The target was a glutaredoxin domain-containing protein, with this sequence: MKKVTIYALSTCLWCKKSKKYFEGKKIPFEAVDYDKQDDARQEEMMEEMRGAGCTGSFPFIKIGGACVQGYDPAEFEKLLGEK

The starting nanobody, numbered sequentially along its chain, was: DVQLVESGGGLVQAGGSLRLSCAASGFTSSYDSAYWGRQAPGKGREWVSGIREKNGRTAYASSVKGRFTISRDNAKNTLYLQMNNLKPEDTALYYCVKRTFIDDYDLGRITVTDYWGQGTQVTVSS

Co-folded model of the target and the binder:
């Protein structure tokens, strides 16, 4: 089972749409709201986002180790279907 | 356009005070934040103090807490760093950074961009 992790902004439309995508597919995921973290944690998250081969964009989504920048259901479907 | 211009640096004796200013335009998103960083000769950049647009919450590196105070004047679009009880180890190029969040509807994402000032030199003599 592929692990799904989402770094989000708490009021971001694209982040909410992404969460709804995985909820509707009944795919479990972990989500962390960047804007609710302290400054040290925010910097750690940004370094991780930019160091994972993605840029610093929200939502930042990892599916099985591959990252997706933004709400992209076609890319979600593709990565969830890969072995 | 976001432009950052720092001022207020200079040479000061240990124990003295300086107030740095950062003129910034285009600050509008509730997610935006601004911070002061510094870079001492031959060292990496160090985050010093930040302030969040949404709630005005401030934070400080342990090395400056209690001595430095960050503030913002929204009417003047200006970020300040009041530096008291300065020490020789505070000697550095001080720069301000604005972290901006831009909704990119075509790509379905919010892009984070950092804008950097040129820096202002602070030199603290013994």

All structures and binding outcomes here were predicted by computation, not measured.

The first variant carried serine in place of the binder's Asp103, alanine in place of Val112 and tyrosine in place of Asp114. The verdict was a large predicted loss. The original residues had, respectively, hydrogen-bonded to the target's Trp14, packed against its Met46, Gly56 and Phe58, and formed a salt bridge with its Arg50. The variant could not be placed reliably on the target, and the starting design remained the current lead.

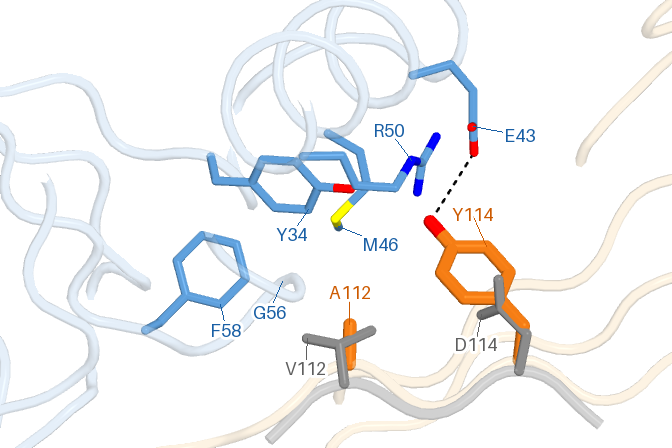
Alanine in place of Val112 and tyrosine in place of Asp114, with old side chains gray, new ones orange and target residues, including Met46, Arg50 and Phe58, blue. Dashes in these pictures mark polar contacts in a single prediction; the discussion ignores those that don't recur across predictions.

The variant with valine in place of Ala59, tyrosine in place of Arg99 and glutamate in place of Asp103 showed sharply reduced predicted binding. Val59 made fuller contact with target Asp39, and Glu103 kept the bond to target Trp14. Tyr99 hydrogen-bonded to the target's Glu43 and Arg50, but lacked arginine's salt bridge to Glu43 and bond to target Tyr34. Losing that charge pair may have hurt, although the binder's Tyr31 and Val112 each lost a hydrogen bond too.

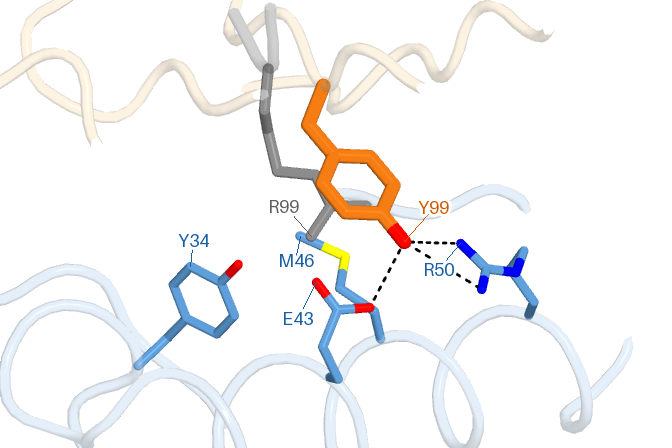
Tyrosine in place of Arg99, with target Tyr34, Glu43, Met46 and Arg50.

As for arginine in place of Tyr31, asparagine in place of Arg109 and leucine in place of Val112, the binder was predicted to bind far worse. Tyr31 had rested against the target's Leu9 and Asp35 while hydrogen-bonding to its Thr11, a double role suited to a ring bearing a hydroxyl. Arg109 had lain along target Ser57 and Gln69. No dependable complex emerged to show which replacement mattered.

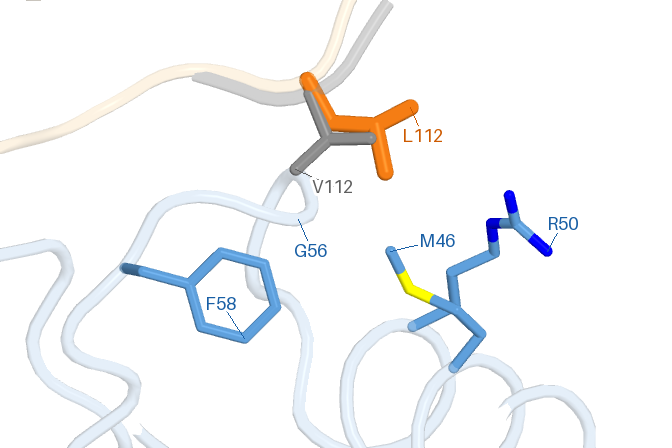
Leucine in place of Val112, with target Met46, Arg50, Gly56 and Phe58.

The verdict on leucine in place of Arg52, arginine in place of Tyr105 and leucine in place of Val112 was greatly reduced predicted binding. The variant's position on the target was uncertain, but leucine could not have reproduced Arg52's salt bridge to target Asp39 or its side-chain hydrogen bonds. The aromatic ring that had met target Trp14 was also gone.

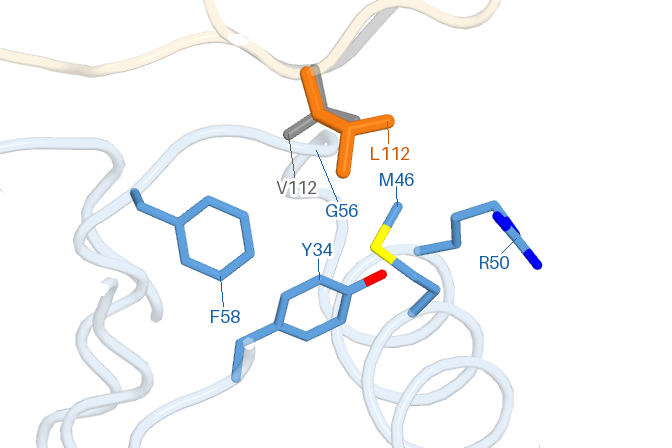
Leucine in place of Val112, with target Tyr34, Met46 and Phe58.

Next came methionine in place of Arg99, isoleucine in place of Arg109 and tryptophan in place of Ile110. The verdict was a large computed loss, with no trustworthy bound structure. Ile110 had nestled against the target's Leu9 and Cys12 while its backbone paired with that of target Phe58. Tryptophan may have been too bulky for so close an approach, and Arg99's charge was removed as well.

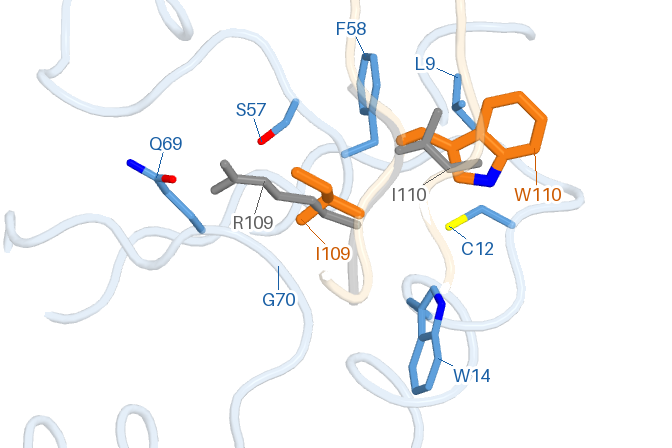
Tryptophan in place of Ile110 and isoleucine in place of Arg109, with target Leu9, Cys12, Ser57 and Gln69.

The variant with tryptophan in place of Tyr31, glutamate in place of Gly108 and glycine in place of Val112 showed much weaker predicted binding. Its contacts could not be assigned. Gly108 had bonded to target Tyr71 through its backbone, which glutamate could in principle also do, whereas the other replacements removed Tyr31's hydroxyl and Val112's whole hydrophobic side chain.

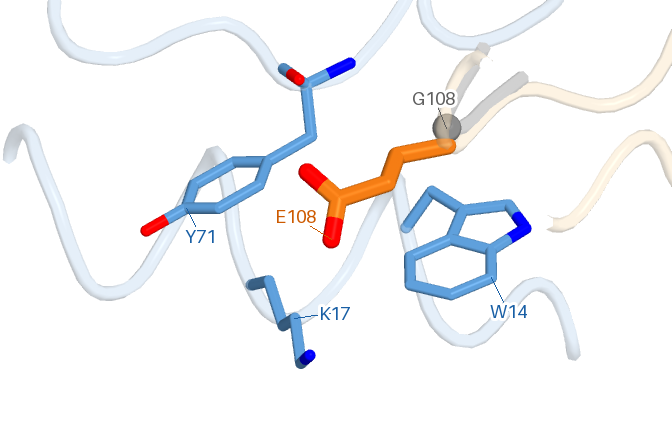
Glutamate in place of Gly108, with target Trp14, Lys17 and Tyr71.

As for asparagine in place of Tyr31, threonine in place of Arg52 and leucine in place of Asp103, modelled binding ended up far worse. These positions had supplied polar contacts from all three binding loops, or CDRs, to the target's Thr11, Asp39 and Trp14. Disturbing them together perhaps explained why no convincing complex formed.

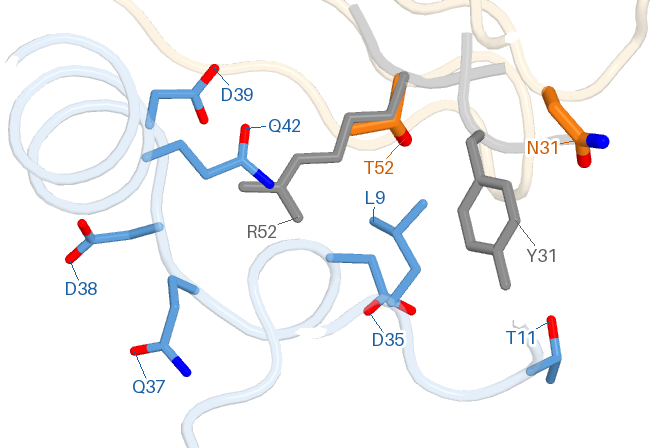
Asparagine in place of Tyr31 and threonine in place of Arg52, laid onto the earlier design's pose, with target Thr11, Asp35 and Asp39.

The verdict on tryptophan in place of Tyr31, proline in place of Arg52 and valine in place of Ile110 was reduced predicted binding. Valine, which branches next to the backbone as isoleucine does, preserved the contacts with target Leu9, Cys12 and Phe58. Neither Trp31 nor Pro52 engaged the target consistently, making them the likelier causes.

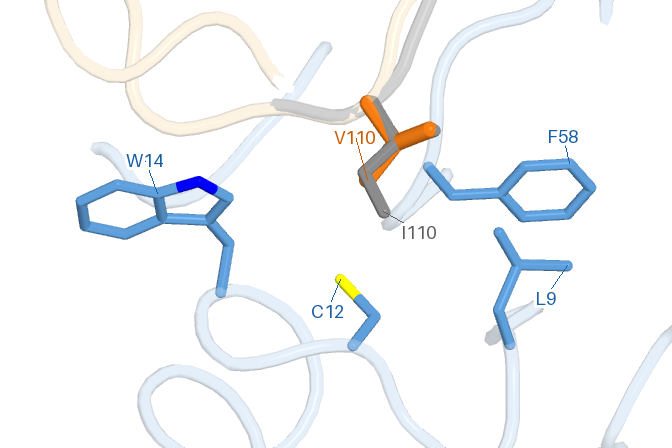
Valine in place of Ile110, with target Leu9, Cys12 and Phe58.

Another variant combined lysine in place of Arg99 with leucine in place of both Phe101 and Ile110. The verdict was a large predicted loss, and the binding arrangement was unresolved. Phe101 had sat among the target's Leu9, Tyr34 and Phe58. Each replacement conserved charge or hydrophobicity, suggesting that side-chain shape also counted somewhere in this trio.

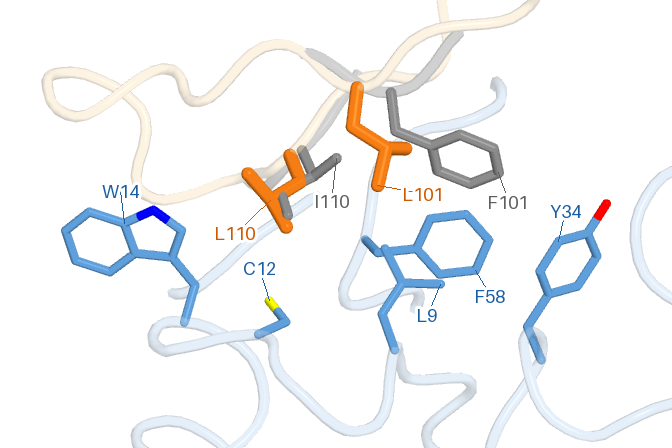
Leucine in place of Ile110 and Phe101, with target Leu9, Cys12, Tyr34 and Phe58.

The variant with proline in place of Tyr105, glutamate in place of Gly108 and valine in place of Thr111 showed improved predicted binding and became the current lead. Glu108 kept the backbone bond to target Tyr71 and added packing against that residue and target Trp14. Pro105 still met Trp14, the binder's Ile110 now reached it too, and Val111 only grazed target Ser57. Fuller coverage of the two aromatic residues was a plausible reason, though no replacement was tested alone.

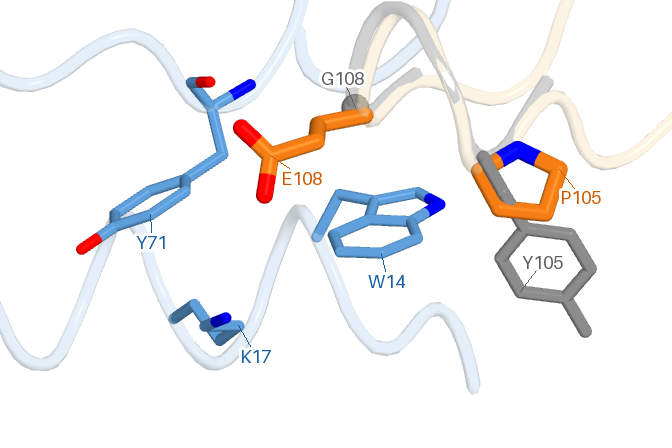
Glutamate in place of Gly108 and proline in place of Tyr105, with target Trp14, Lys17 and Tyr71.

As for lysine in place of Ser33, serine in place of Arg57 and asparagine in place of Leu107, the binder was expected to bind about as well as the current lead. Unlike serine, Lys33 reached the target, forming salt bridges with its Asp39 and Glu43 and a hydrogen bond with its Gln42. Meanwhile the binder's Tyr31 lost hold of target Leu9 and Thr11, so gains and losses may have cancelled. The variant was not carried forward.

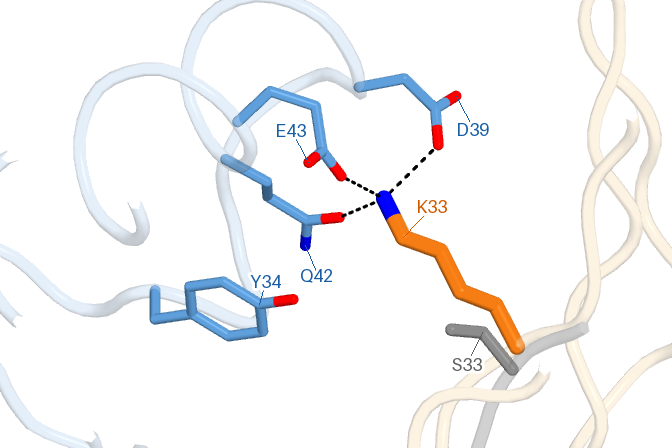
Lysine in place of Ser33, with target Asp39, Gln42 and Glu43.

The verdict on arginine in place of Tyr31, serine in place of Phe101 and methionine in place of Glu108 was greatly reduced computed binding. Met108 retained glutamate's contacts. Arg31, however, merely brushed target Thr11, and Ser101 gave up the packing against target Leu9, Tyr34 and Phe58. The two missing rings probably accounted for the decline.

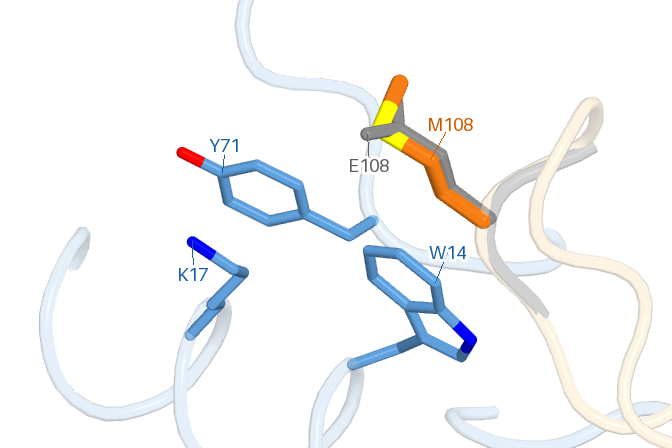
Methionine in place of Glu108, with target Trp14, Lys17 and Tyr71.

Then came phenylalanine in place of Tyr31, serine in place of Arg52 and asparagine in place of Pro105. The verdict was a predicted loss. Asn105 still leaned on target Trp14, but Phe31, lacking tyrosine's hydroxyl, made no lasting contact. Short, neutral Ser52 lost the links to target Gln37 and Asp39. Either vacancy could have contributed.

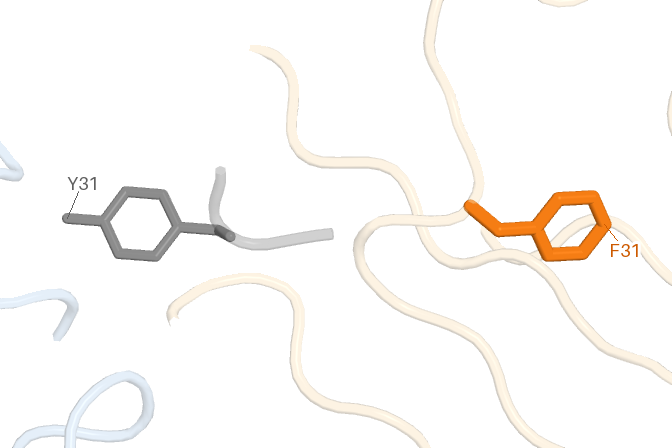
Phenylalanine in place of Tyr31, with the old binder laid onto the new pose and no target residue near enough to draw.

The variant with arginine in place of Tyr31, lysine in place of Arg52 and serine in place of Asp114 showed reduced predicted binding. Lys52 preserved the salt bridge to target Asp39 and exchanged a hydrogen bond to target Gln37 for one to Gln42. That apparently could not compensate for Arg31 and Ser114 falling out of contact, or for the binder's Arg99 losing its bond to target Tyr34.

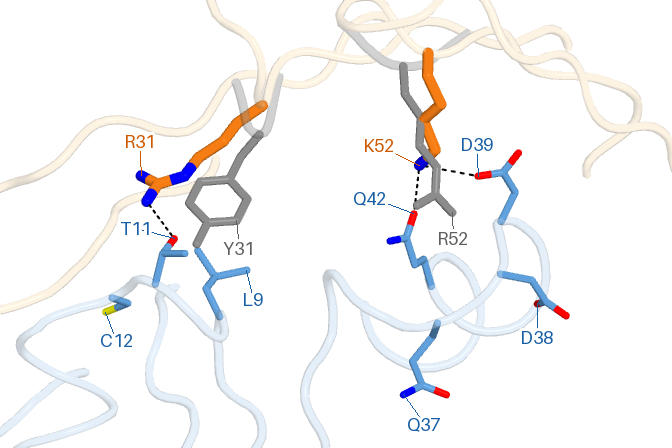
Lysine in place of Arg52 and arginine in place of Tyr31, with target Thr11, Gln37, Asp39 and Gln42.

As for glycine in place of Asp103, threonine in place of Val111 and asparagine in place of Val112, predicted binding ended up far worse, with no reliable placement. Threonine simply restored the starting residue. More suspect were the loss of Asp103's bond to target Trp14 and the arrival of a polar amide where valine had faced the target's hydrophobic Met46 and Phe58.

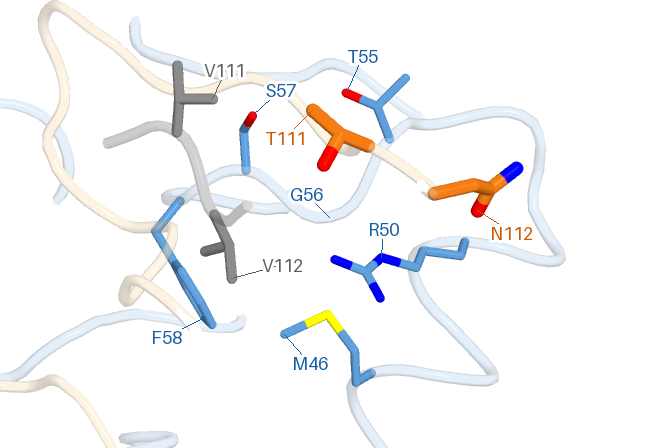
Asparagine in place of Val112 and threonine in place of Val111, laid onto the earlier design's pose, with target Met46, Ser57 and Phe58.

The verdict on glutamine in place of Ala34, alanine in place of Glu53 and aspartate in place of Asn55 was improved predicted binding, and this variant became the current lead. None of these binder positions touched the target consistently before or after, so the contacts did not explain the gain.

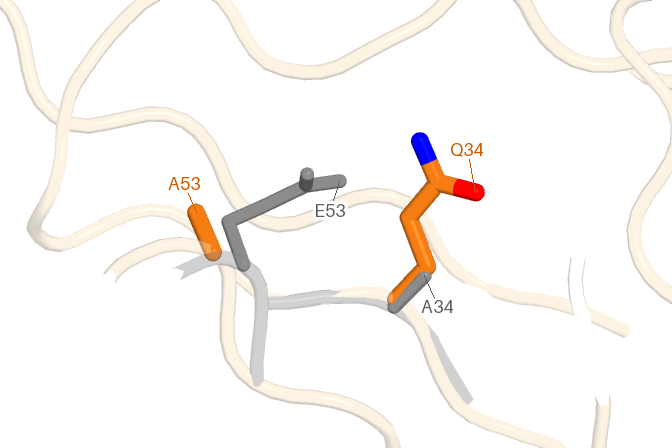
Glutamine in place of Ala34 and alanine in place of Glu53, with no target residue near enough to draw.

The following variant had lysine in place of Ser33, alanine in place of Lys54 and proline in place of Glu108. The verdict was a predicted gain, making it the current lead. Lys33 again engaged the target's Asp39, Gln42 and Glu43, and the binder's Tyr35 joined in at Glu43. Pro108 kept the contacts with target Trp14 and Tyr71, while position 54 stayed clear. The binder's Leu107 gained a backbone bond to Trp14 as Asp103 and Pro105 let go of it. Tyr31 lost its bond to the backbone of target Thr11 but this time kept its other contacts, which may have let the new charge pairs pay off.

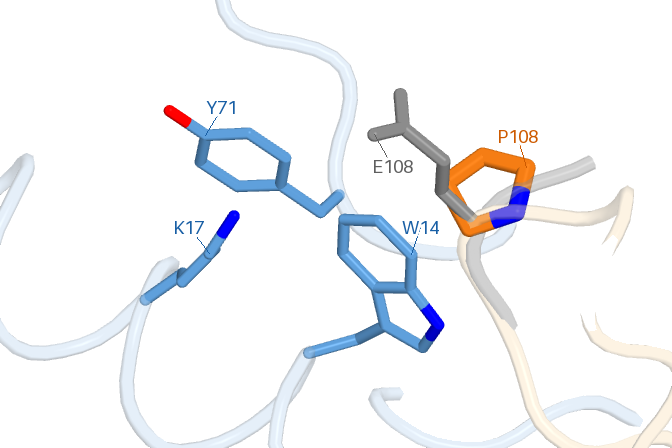
Proline in place of Glu108, with target Trp14, Lys17 and Tyr71.

The variant with isoleucine in place of Phe101, leucine in place of Pro108 and threonine in place of Val112 showed steeply reduced modelled binding. Phe101 and Val112 had both pressed against target Phe58, so removing a ring and introducing a hydroxyl may have spoiled that hydrophobic cluster. The structure was too uncertain to confirm this.

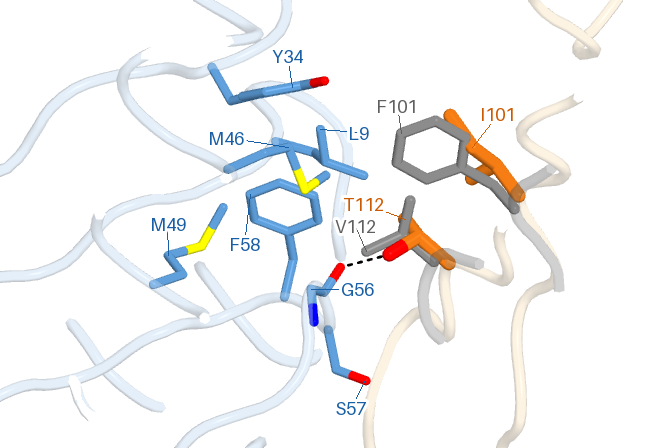
Threonine in place of Val112 and isoleucine in place of Phe101, with target Leu9, Tyr34, Met46 and Phe58.

As for glycine in place of Lys33, leucine in place of Arg109 and proline in place of Asp114, the binder was predicted to bind far worse. No credible complex was obtained. The likely costs were Lys33's salt bridges to target Asp39 and Glu43, Arg109's hydrogen bond to target Ser57, and Asp114's pairing with target Arg50.

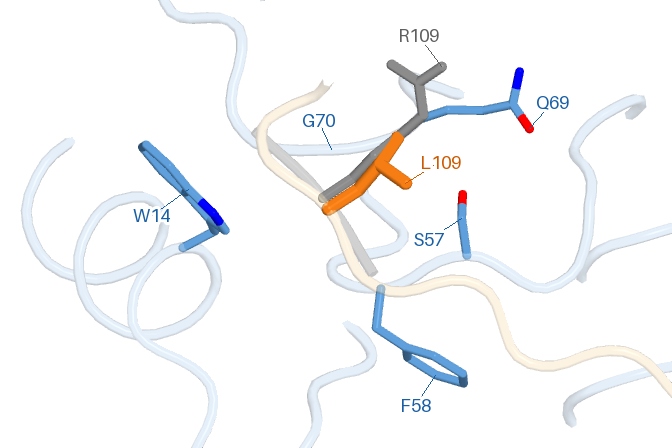
Leucine in place of Arg109, with target Ser57, Phe58 and Gln69.

The best design overall, predicted to bind far better than the start, carried Lys33, Gln34, Ala53, Ala54, Asp55, Pro105, Pro108 and Val111. Its sequence was: DVQLVESGGGLVQAGGSLRLSCAASGFTSSYDKQYWGRQAPGKGREWVSGIRAADGRTAYASSVKGRFTISRDNAKNTLYLQMNNLKPEDTALYYCVKRTFIDDPDLPRIVVTDYWGQGTQVTVSS

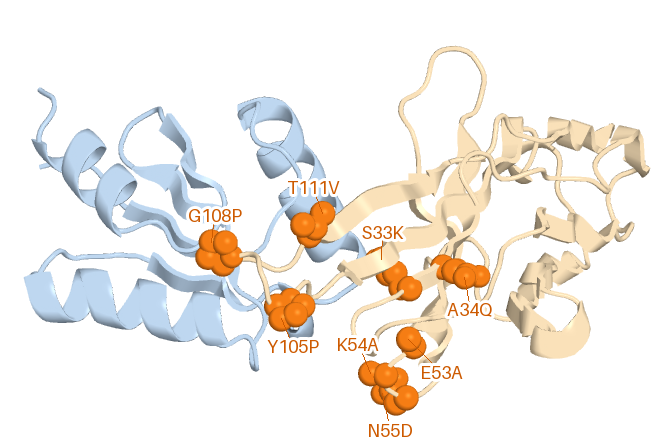
The final complex, with the target pale blue, the binder pale orange and side chains that differ from the start as orange spheres.

The predictions favored a closely fitted hydrophobic centre in the binder's CDR3: aromatic Phe101 against target Leu9, Tyr34 and Phe58, branched Ile110 against target Leu9 and Cys12, and compact Val112 against target Met46 and Phe58. Backbone bonds from positions 108, 110 and 112 accompanied this packing. Position 108 could cover target Trp14 and Tyr71 with side chains as different as glutamate and proline.

Around that centre they favored complementary charges, with the binder's Lys33, Arg52, Arg57 and Arg99 facing the target helix bearing Asp39 and Glu43, and its Asp114 facing target Arg50. They also favored tyrosine at position 31, beside target Leu9 and Thr11. They argued against resizing the central hydrophobic residues or making them polar, removing the salt bridges, and replacing Tyr31 even with another aromatic residue. Because replacements always came in threes, each of these preferences remained an inference.